# A nanobody against ribosomal protein uL16

The nanobody covers a mixed surface on large ribosomal subunit protein uL16 from Burkholderia mallei: a helix rich in charged residues, a largely hydrophobic strand and loop beside it, and a tyrosine-bearing strand at the edge. All structures and binding effects here are computed, not measured, and may be mistaken.

Target: MLQPKRRKYRKEQKGRNTGIATRGNAVSFGEFGLKAVGRGRLTARQIEAARRAMTRHIKRGGRIWIRIFPDKPISQKPAEVRMGNGKGNPEYYVAEIQPGKMLYEMDGVSEELAREAFRLAAAKLPLKTTFIVRQLGA

Starting nanobody: QWQLVESGGGLVQAGGSLRLSCTASGFTYRLILYGWYRQTAGNEREWVAFIYDVGQTRYADSVKGRFTISRDNAKNTVYLQMNSLKPEDTAVYYCAAIADDDDDRYHWGQGTPVTVSS

Structure prediction before any mutation:
Amino acid sequence: MLQPKRRKYRKEQKGRNTGIATRGNAVSFGEFGLKAVGRGRLTARQIEAARRAMTRHIKRGGRIWIRIFPDKPISQKPAEVRMGNGKGNPEYYVAEIQPGKMLYEMDGVSEELAREAFRLAAAKLPLKTTFIVRQLGA
Amino acid sequence: QWQLVESGGGLVQAGGSLRLSCTASGFTYRLILYGWYRQTAGNEREWVAFIYDVGQTRYADSVKGRFTISRDNAKNTVYLQMNSLKPEDTAVYYCAAIADDDDDRYHWGQGTPVTVSS
């Protein structure tokens, strides 16, 4: 049986949503952050729903940063419909989230308000999250 | 019917600049995310930059510091300012958008070619 060398071995090490976030895992813009504890995939609609939940709660009281973007293509559809009938590239994009990834940041509000806003945002997301304070001492 | 129309591509020497535009029309739903991708022959499209309708941006590492994405909501237009261009930036550049609908699929323009000569 043939023993493929370096190319096959390297390709098999790539791919899935595994590992822990090594970038974008600290509060960088605001005072408070919502960090992923779980792992998952977020669509643009989920990202926006969480943002709207926070905005509704803080109204005009603060500022929100979105730290996640749906930049990863998912080529295979979960529904077994329309195989090969549409336009050439039926692409579906998500943000792949690893544990430790900062999802949102906020400032310009009290810690109590930020915690509640993030709780409402987390309810829109399909993964566990935790609240982070940039500087303990406020 | 909806359209995304790119313009501004062309031939430029290394170190030069180009500004790409993408104008959206005919969408029934609000567009929540715009992006630029690029593609060379035989390869998958490569993400370049995103901008949310609320103004926040993100860039691929290969273009960070050289490219700037921006938008003009009054004109339904997204721009990609490309500075300090390198031959490696040669590609067909595609505009993409995600509508606030049930589909979550990207809507794509036809592409505008950019060639950076050495």
């Amino acid at each position: 049986m043939l023993q493929p060398k370096r190319r096959k071995y390297r390709k098999e090490q790539k791919g899935r949503n595994t590992g822990i976030a090594t970038r974008g895992n600290a509060v960088s813009f605001g005072e408070f952050g919502l960090k992923a504890v779980g792992r998952g995939r977020l669509t643009a609609r989920q990202i926006e729903a969480a943002r709207r939940a926070m905005t509704r709660h803080i109204k005009r009281g603060g500022r929100i940063w979105i730290r996640i973007f749906p930049d990863k293509p998912i080529s295979q559809k979960p529904a077994e419909v329309r195989m090969g009938n549409g336009k050439g590239n039926p692409e579906y994009y998500v943000a792949e989230i690893q544990p430790g990834k900062m999802l949102y940041e906020m400032d310009g509000v009290s810690e109590e308000l930020a915690r509640e806003a993030f709780r409402l945002a987390a309810a829109k997301l399909p993964l566990k999250t935790t609240f982070i304070v940039r500087q303990l001492g406020a | 019917q909806w359209q995304l129309v790119e313009s501004g591509g062309g031939l430029v020497q290394a170190g030069g600049s180009l500004r790409l535009s993408c104008t959206a029309s005919g969408f029934t739903y609000r567009l929540i995310l715009y992006g630029w991708y690029r593609q060379t022959a035989g390869n998958e499209r490569e993400w370049v930059a995103f901008i949310y309708d609320v103004g926040q941006t993100r860039y691929a590492d290969s273009v960070k510091g050289r490219f700037t994405i921006s938008r003009d909501n009054a004109k339904n237009t997204v721009y990609l300012q490309m500075n300090s261009l390198k031959p490696e930036d040669t590609a067909v550049y595609y505009c993409a958008a995600i509508a606030d609908d049930d589909d979550d699929r990207y809507h794509w323009g036809q592409g505008t070619p950019v060639t950076v000569s050495s």

Numbering runs sequentially along each chain, not by an antibody scheme. Each mutant is made from and compared with the reference, the best design so far.

## CDR2 along the target strand

The first mutant combines V54S, Q56S and R58K in the binder's CDR2. At the start, V54 rests on target R51, while Q56 lies against target W65 and I66 and hydrogen-bonds to the I66 backbone. R58 touches target F69, near the like charge of target K101.

Computed binding goes up, and this mutant becomes the reference. S56 keeps the backbone bond, K58 keeps the arginine's neighbours, and S54 only grazes the target. The pose shifts, and binder Y106 gains a backbone-to-backbone hydrogen bond with target E91. Smaller side chains may let the nanobody settle better, but the substitutions cannot be separated here.

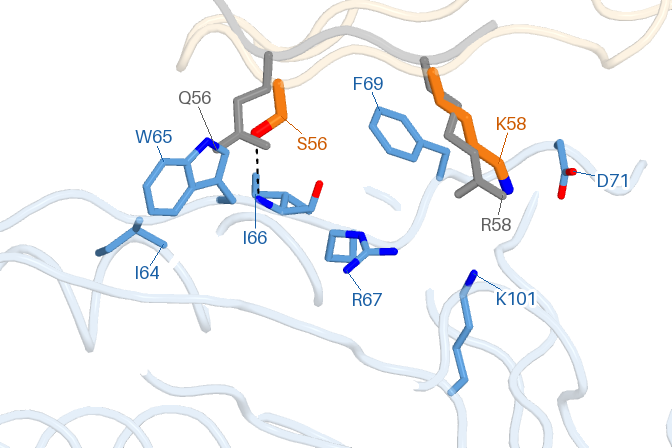
Q56S and R58K near target W65, I66, F69 and K101, with old side chains gray, new ones orange and target residues blue. In every panel, a dashed line is a polar contact in that particular model; the discussion ignores those that don't recur across predictions.

## The CDR loops across the helix and hydrophobic patch

Next come L33W, K58D and D102Q. Binder L33 sits on target P70, K58 lies on target F69, and D102 brushes target R45.

This mutant is predicted to bind much more weakly, and the reference stands. No reliable pose emerges, so contacts cannot explain the loss. Tryptophan may be too bulky for the leucine's place, though either other substitution could contribute.

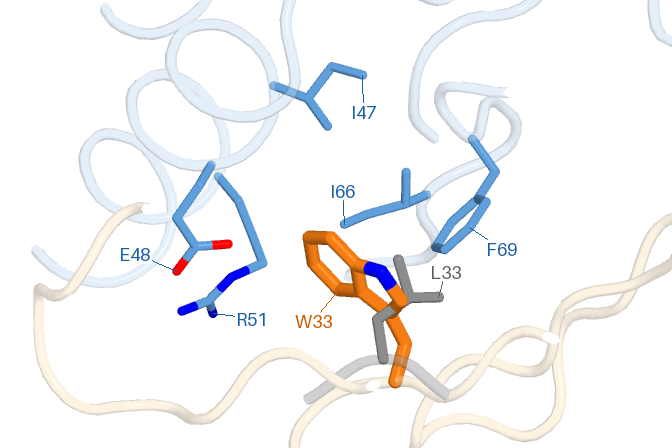
L33W near target I47, E48, R51 and F69, with the old binder laid onto the new pose.

Y52L, I98W and D100Q are tried together. Binder Y52 contacts target I47, I66 and F69 and hydrogen-bonds to the backbone of target I68. In CDR3, I98 touches target A44, and D100 forms a salt bridge with target R52.

The combination is predicted to be strongly deleterious and is dropped. The nanobody cannot be placed with confidence. Plausible causes include losing an aromatic ring, losing a charge pair and crowding the helix.

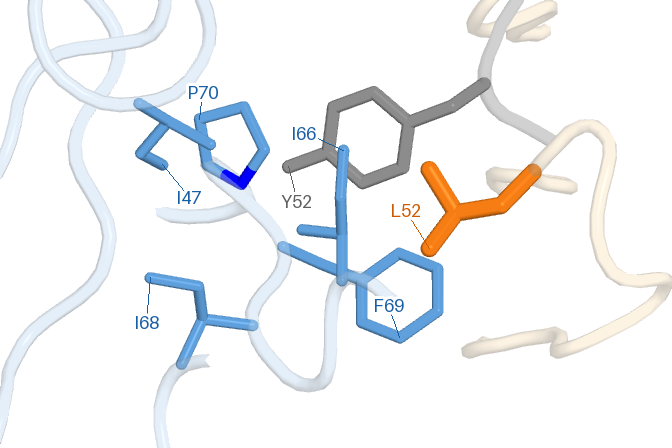
Y52L among target I47, I66, I68, F69 and P70.

Y52W alone replaces the same tyrosine, which lies among target I47, I66 and F69.

Computed binding rises sharply, and W52 enters the reference. The tryptophan keeps those contacts and the hydrogen bond to the target I68 backbone, and also reaches target A44 and P70. Its larger ring probably fills the hydrophobic space between helix and loop more completely, while still offering a hydrogen-bond donor.

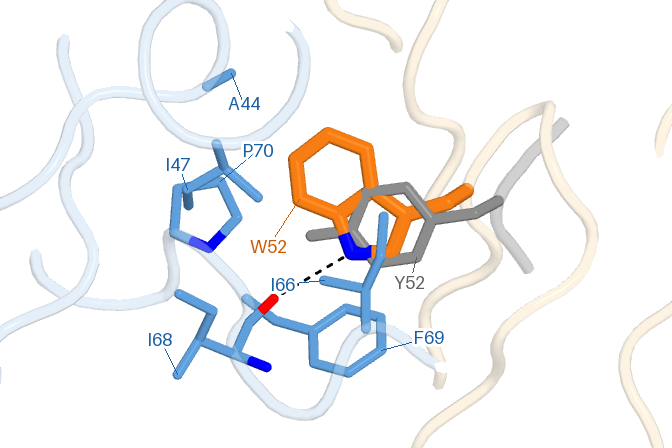
Y52W among target A44, I47, I66, I68, F69 and P70.

## The flanks of the patch

K58R restores the starting arginine where the binder's lysine touches target F69, close to target K101.

The mutant is predicted to bind more weakly, so lysine stays. R58 keeps both neighbours and adds a salt bridge to target D71. Binder L33 also reaches target F69, and the backbones of binder G42 and N43 hydrogen-bond to target E80. These apparent gains do not explain the result.

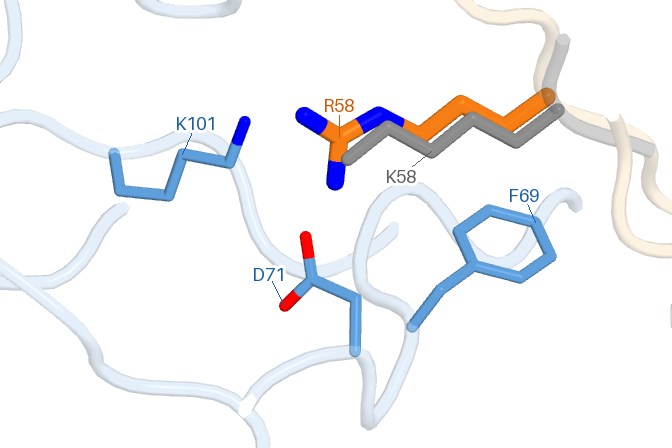
K58R beside target F69, D71 and K101.

I98V removes one carbon from the binder side chain resting on target A44.

Computed binding goes down, and isoleucine is retained. Valine scarcely reaches A44, suggesting that this small hydrophobic contact needs the longer side chain. Nearby, binder D103 gains a salt bridge to target R82, and binder D104 trades packing against target T43 for a hydrogen bond, evidently without compensating.

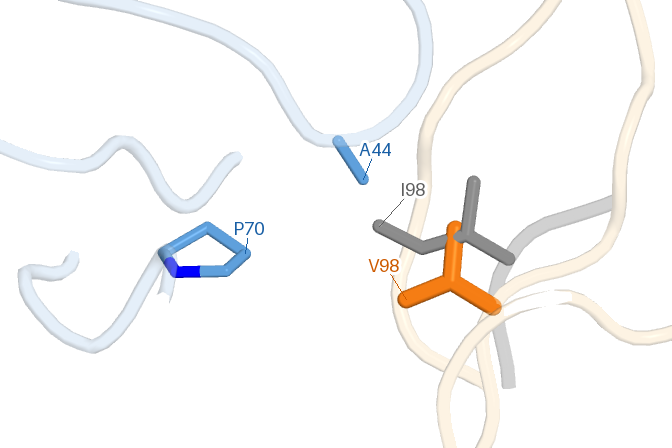
I98V beside target A44 and P70.

## CDR1 and CDR3 by the charged helix

This mutant carries R30P, D102G and D103S. In the reference, binder R30 pairs with target E48 but also lies near the positive target residues R51 and R52. Binder D102 and D103 only skim target R45 and Y92, respectively.

The set is predicted to be beneficial, and all three substitutions carry forward. P30 makes no lasting contact, G102 and S103 remain marginal, and binder D104 stops packing against target R45. Relief of charge repulsion or altered loop shapes could account for the gain, but no substitution is tested alone.

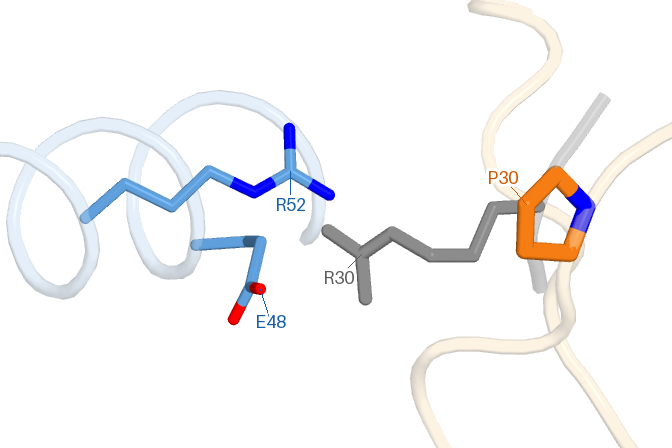
R30P near target E48 and R52.

## The binder's aromatic residues and their neighbours

F50I, W52E and D101I come next. Binder F50 lies against target F69 and D71, W52 occupies the hydrophobic patch, and D101 has no consistent partner.

Computed binding falls steeply, leaving the reference unchanged. There is no dependable pose to inspect. A carboxylate would probably be costly among the nonpolar residues around binder position 52, although the other substitutions may add to the loss.

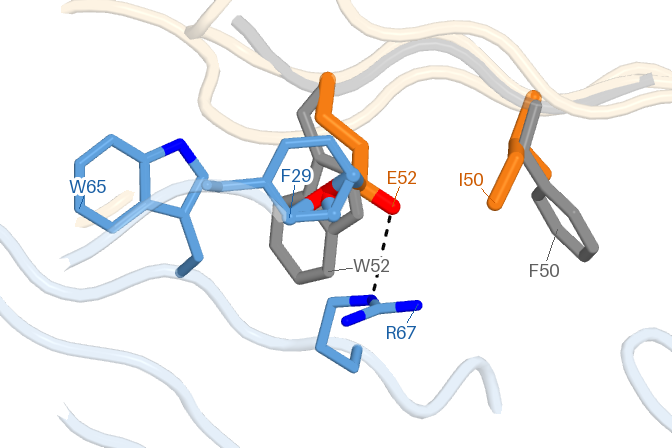
W52E and F50I with target F29, W65 and R67, the old binder laid onto the new pose.

Another mutant combines P30S, W52F and S56N. Binder P30 has no steady partner, whereas W52 and S56 hydrogen-bond to the target backbone at I68 and I66, respectively, and both touch I66.

It is predicted to bind far more weakly and is set aside. Its placement is uncertain. Phenylalanine is smaller than tryptophan and lacks a side-chain donor, so an aromatic ring alone may be insufficient, though this mutant does not isolate that effect.

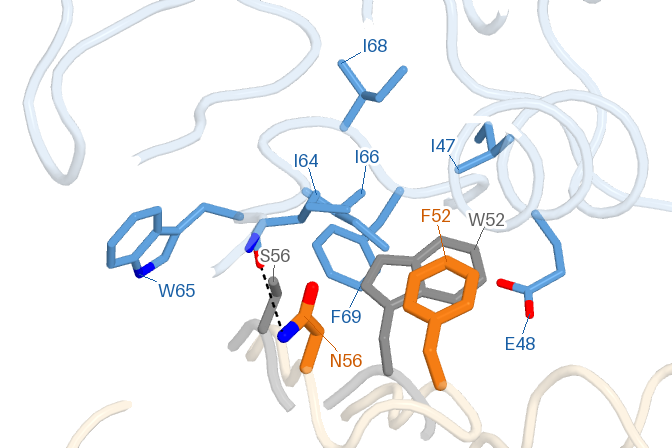
W52F and S56N near target I47, W65, I66, I68 and F69.

K58R is tried on the updated reference, where the lysine still lies on target F69 near K101.

The substitution is again predicted to be deleterious and is not kept. The salt bridge to target D71 returns, binder W47 hydrogen-bonds to D71, and binder L33 reaches target F69. However, binder D61 loses its salt bridge to target R23, and binder I32 and D104 lose contacts with target A44. Accommodating arginine may disturb the wider interface, though the earlier K58R mutant shows no such losses.

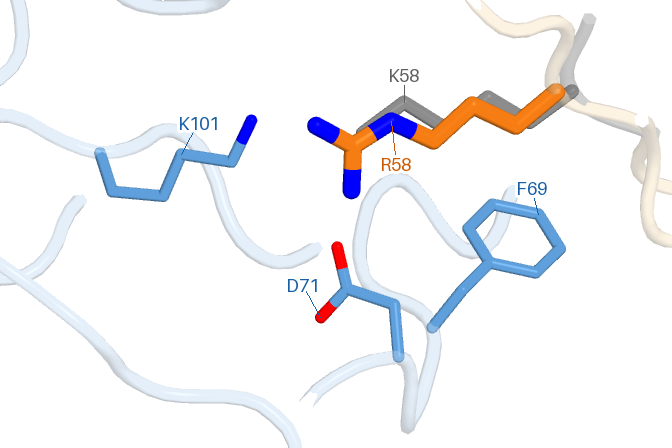
K58R with target F69, D71 and K101.

W52F and S56N now appear with Y106H. Binder W52 and S56 hold the target backbone at I68 and I66, while Y106 leans on target Y93 and hydrogen-bonds to the backbone of target P70.

Predicted binding drops greatly, and the reference holds. The model finds no convincing pose. Two large losses sharing W52F and S56N cast suspicion on that pair, without distinguishing between them or clearing Y106H.

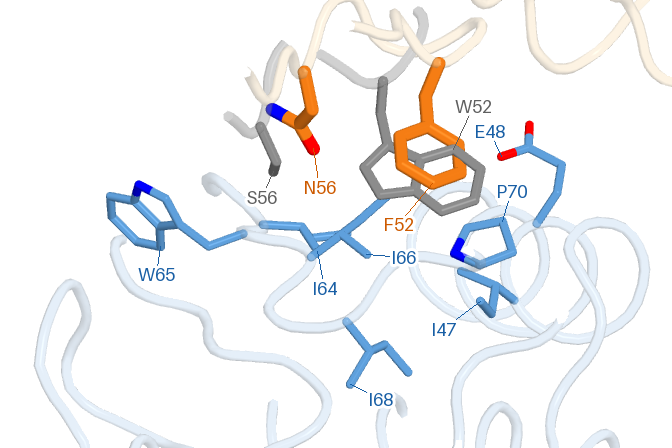
W52F and S56N near target I47, W65, I66, I68 and P70.

F50L, D100E and Y106N touch separate areas. Binder F50 contacts target F69 and D71, D100 pairs with target R52, and Y106 bridges target P70 and Y93.

Computed binding goes down, and none is adopted. E100 preserves the salt bridge, but L50 keeps only F69, and N106 touches Y93 without the bond to P70. Binder framework residues E44 and R45 gain contacts along target R82 to G84. The smaller replacements for the two aromatics probably give up more than these contacts return.

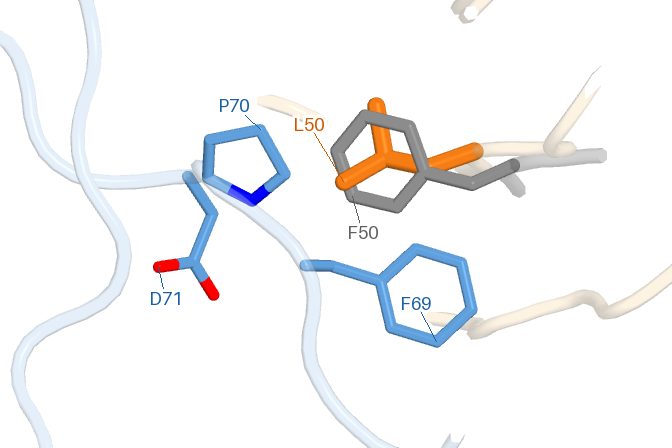
F50L beside target F69, P70 and D71.

I32L, W52Y and D104G alter one residue in each CDR. Binder I32 touches target A44 and E48, and W52 spans the hydrophobic patch. D104 lies against target T43 and Y92 and hydrogen-bonds to the target backbone at A44, R45 and Y93.

The mutant is predicted to be highly deleterious and is discarded. No trustworthy pose results. Earlier designs dock with Y52, so tyrosine alone seems an incomplete explanation. Glycine removes a carboxylate suited to the start of the target helix and may also loosen CDR3.

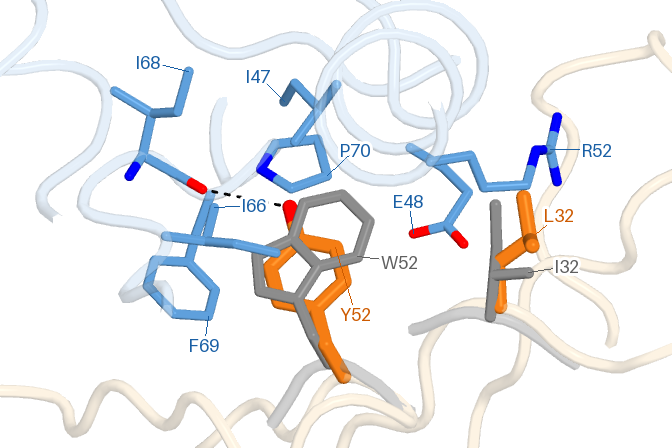
W52Y and I32L near target I47, E48, R52, I66 and F69.

W52Y, S56Q and K58R return three CDR2 positions to their starting residues. In the reference, W52 spans the patch from target A44 to P70, S56 bonds to target I66, and K58 touches target F69.

This mutant is predicted to bind much more weakly and is not carried forward. Y52 keeps its bond to target I68 but packs only against I66, Q56 regains target W65, and R58 stays on F69. The pose shifts: binder I32, L33 and F50 lose target A44, P70 and F69, respectively, while binder L33 and R45 find new partners. Poorer coverage of the hydrophobic patch is a likely cause.

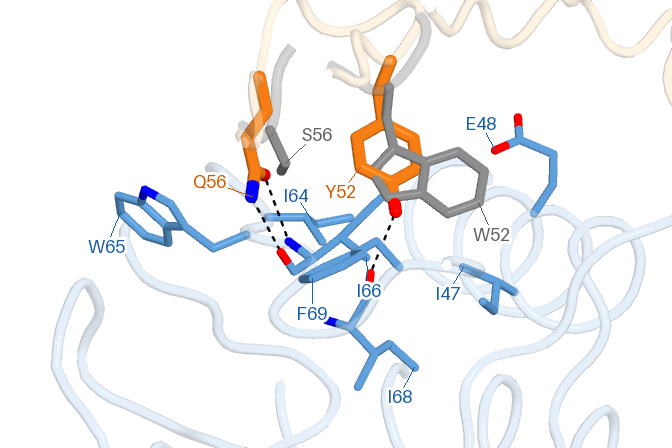
W52Y and S56Q near target I47, W65, I66, I68 and F69.

## The whole interface

The best design carries R30P, Y52W, V54S, Q56S, R58K, D102G and D103S. It has a confidently modelled interface and is predicted to bind much more tightly than the starting nanobody.

Final nanobody: QWQLVESGGGLVQAGGSLRLSCTASGFTYPLILYGWYRQTAGNEREWVAFIWDSGSTKYADSVKGRFTISRDNAKNTVYLQMNSLKPEDTAVYYCAAIADDGSDRYHWGQGTPVTVSS

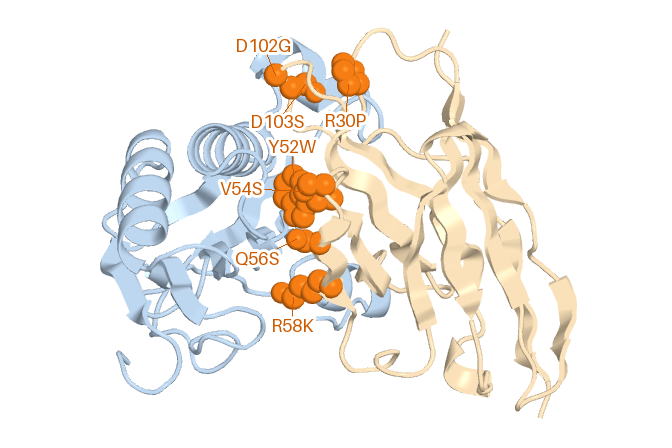
The final complex, with the target pale blue, the binder pale orange and side chains that differ from the start as orange spheres.

The predictions most clearly favor tryptophan at binder position 52, where it covers target A44, I47, I66, F69 and P70 and hydrogen-bonds to the I68 backbone. Single substitutions also favor isoleucine over valine at binder position 98, and lysine over arginine at 58, despite arginine's extra salt bridge.

Combined substitutions give less specific support for the binder's aromatic F50 and Y106, aliphatic I32 and L33, and a small hydrogen-bonding residue at 56. Along the helix, the favored design has an acid at binder position 100 facing target R52, binder D104 against the target backbone, and no positive charge at binder position 30. The predictions argue against smaller or charged residues at binder position 52 and, more tentatively, against tryptophan at 33 or 98 and glycine at 104.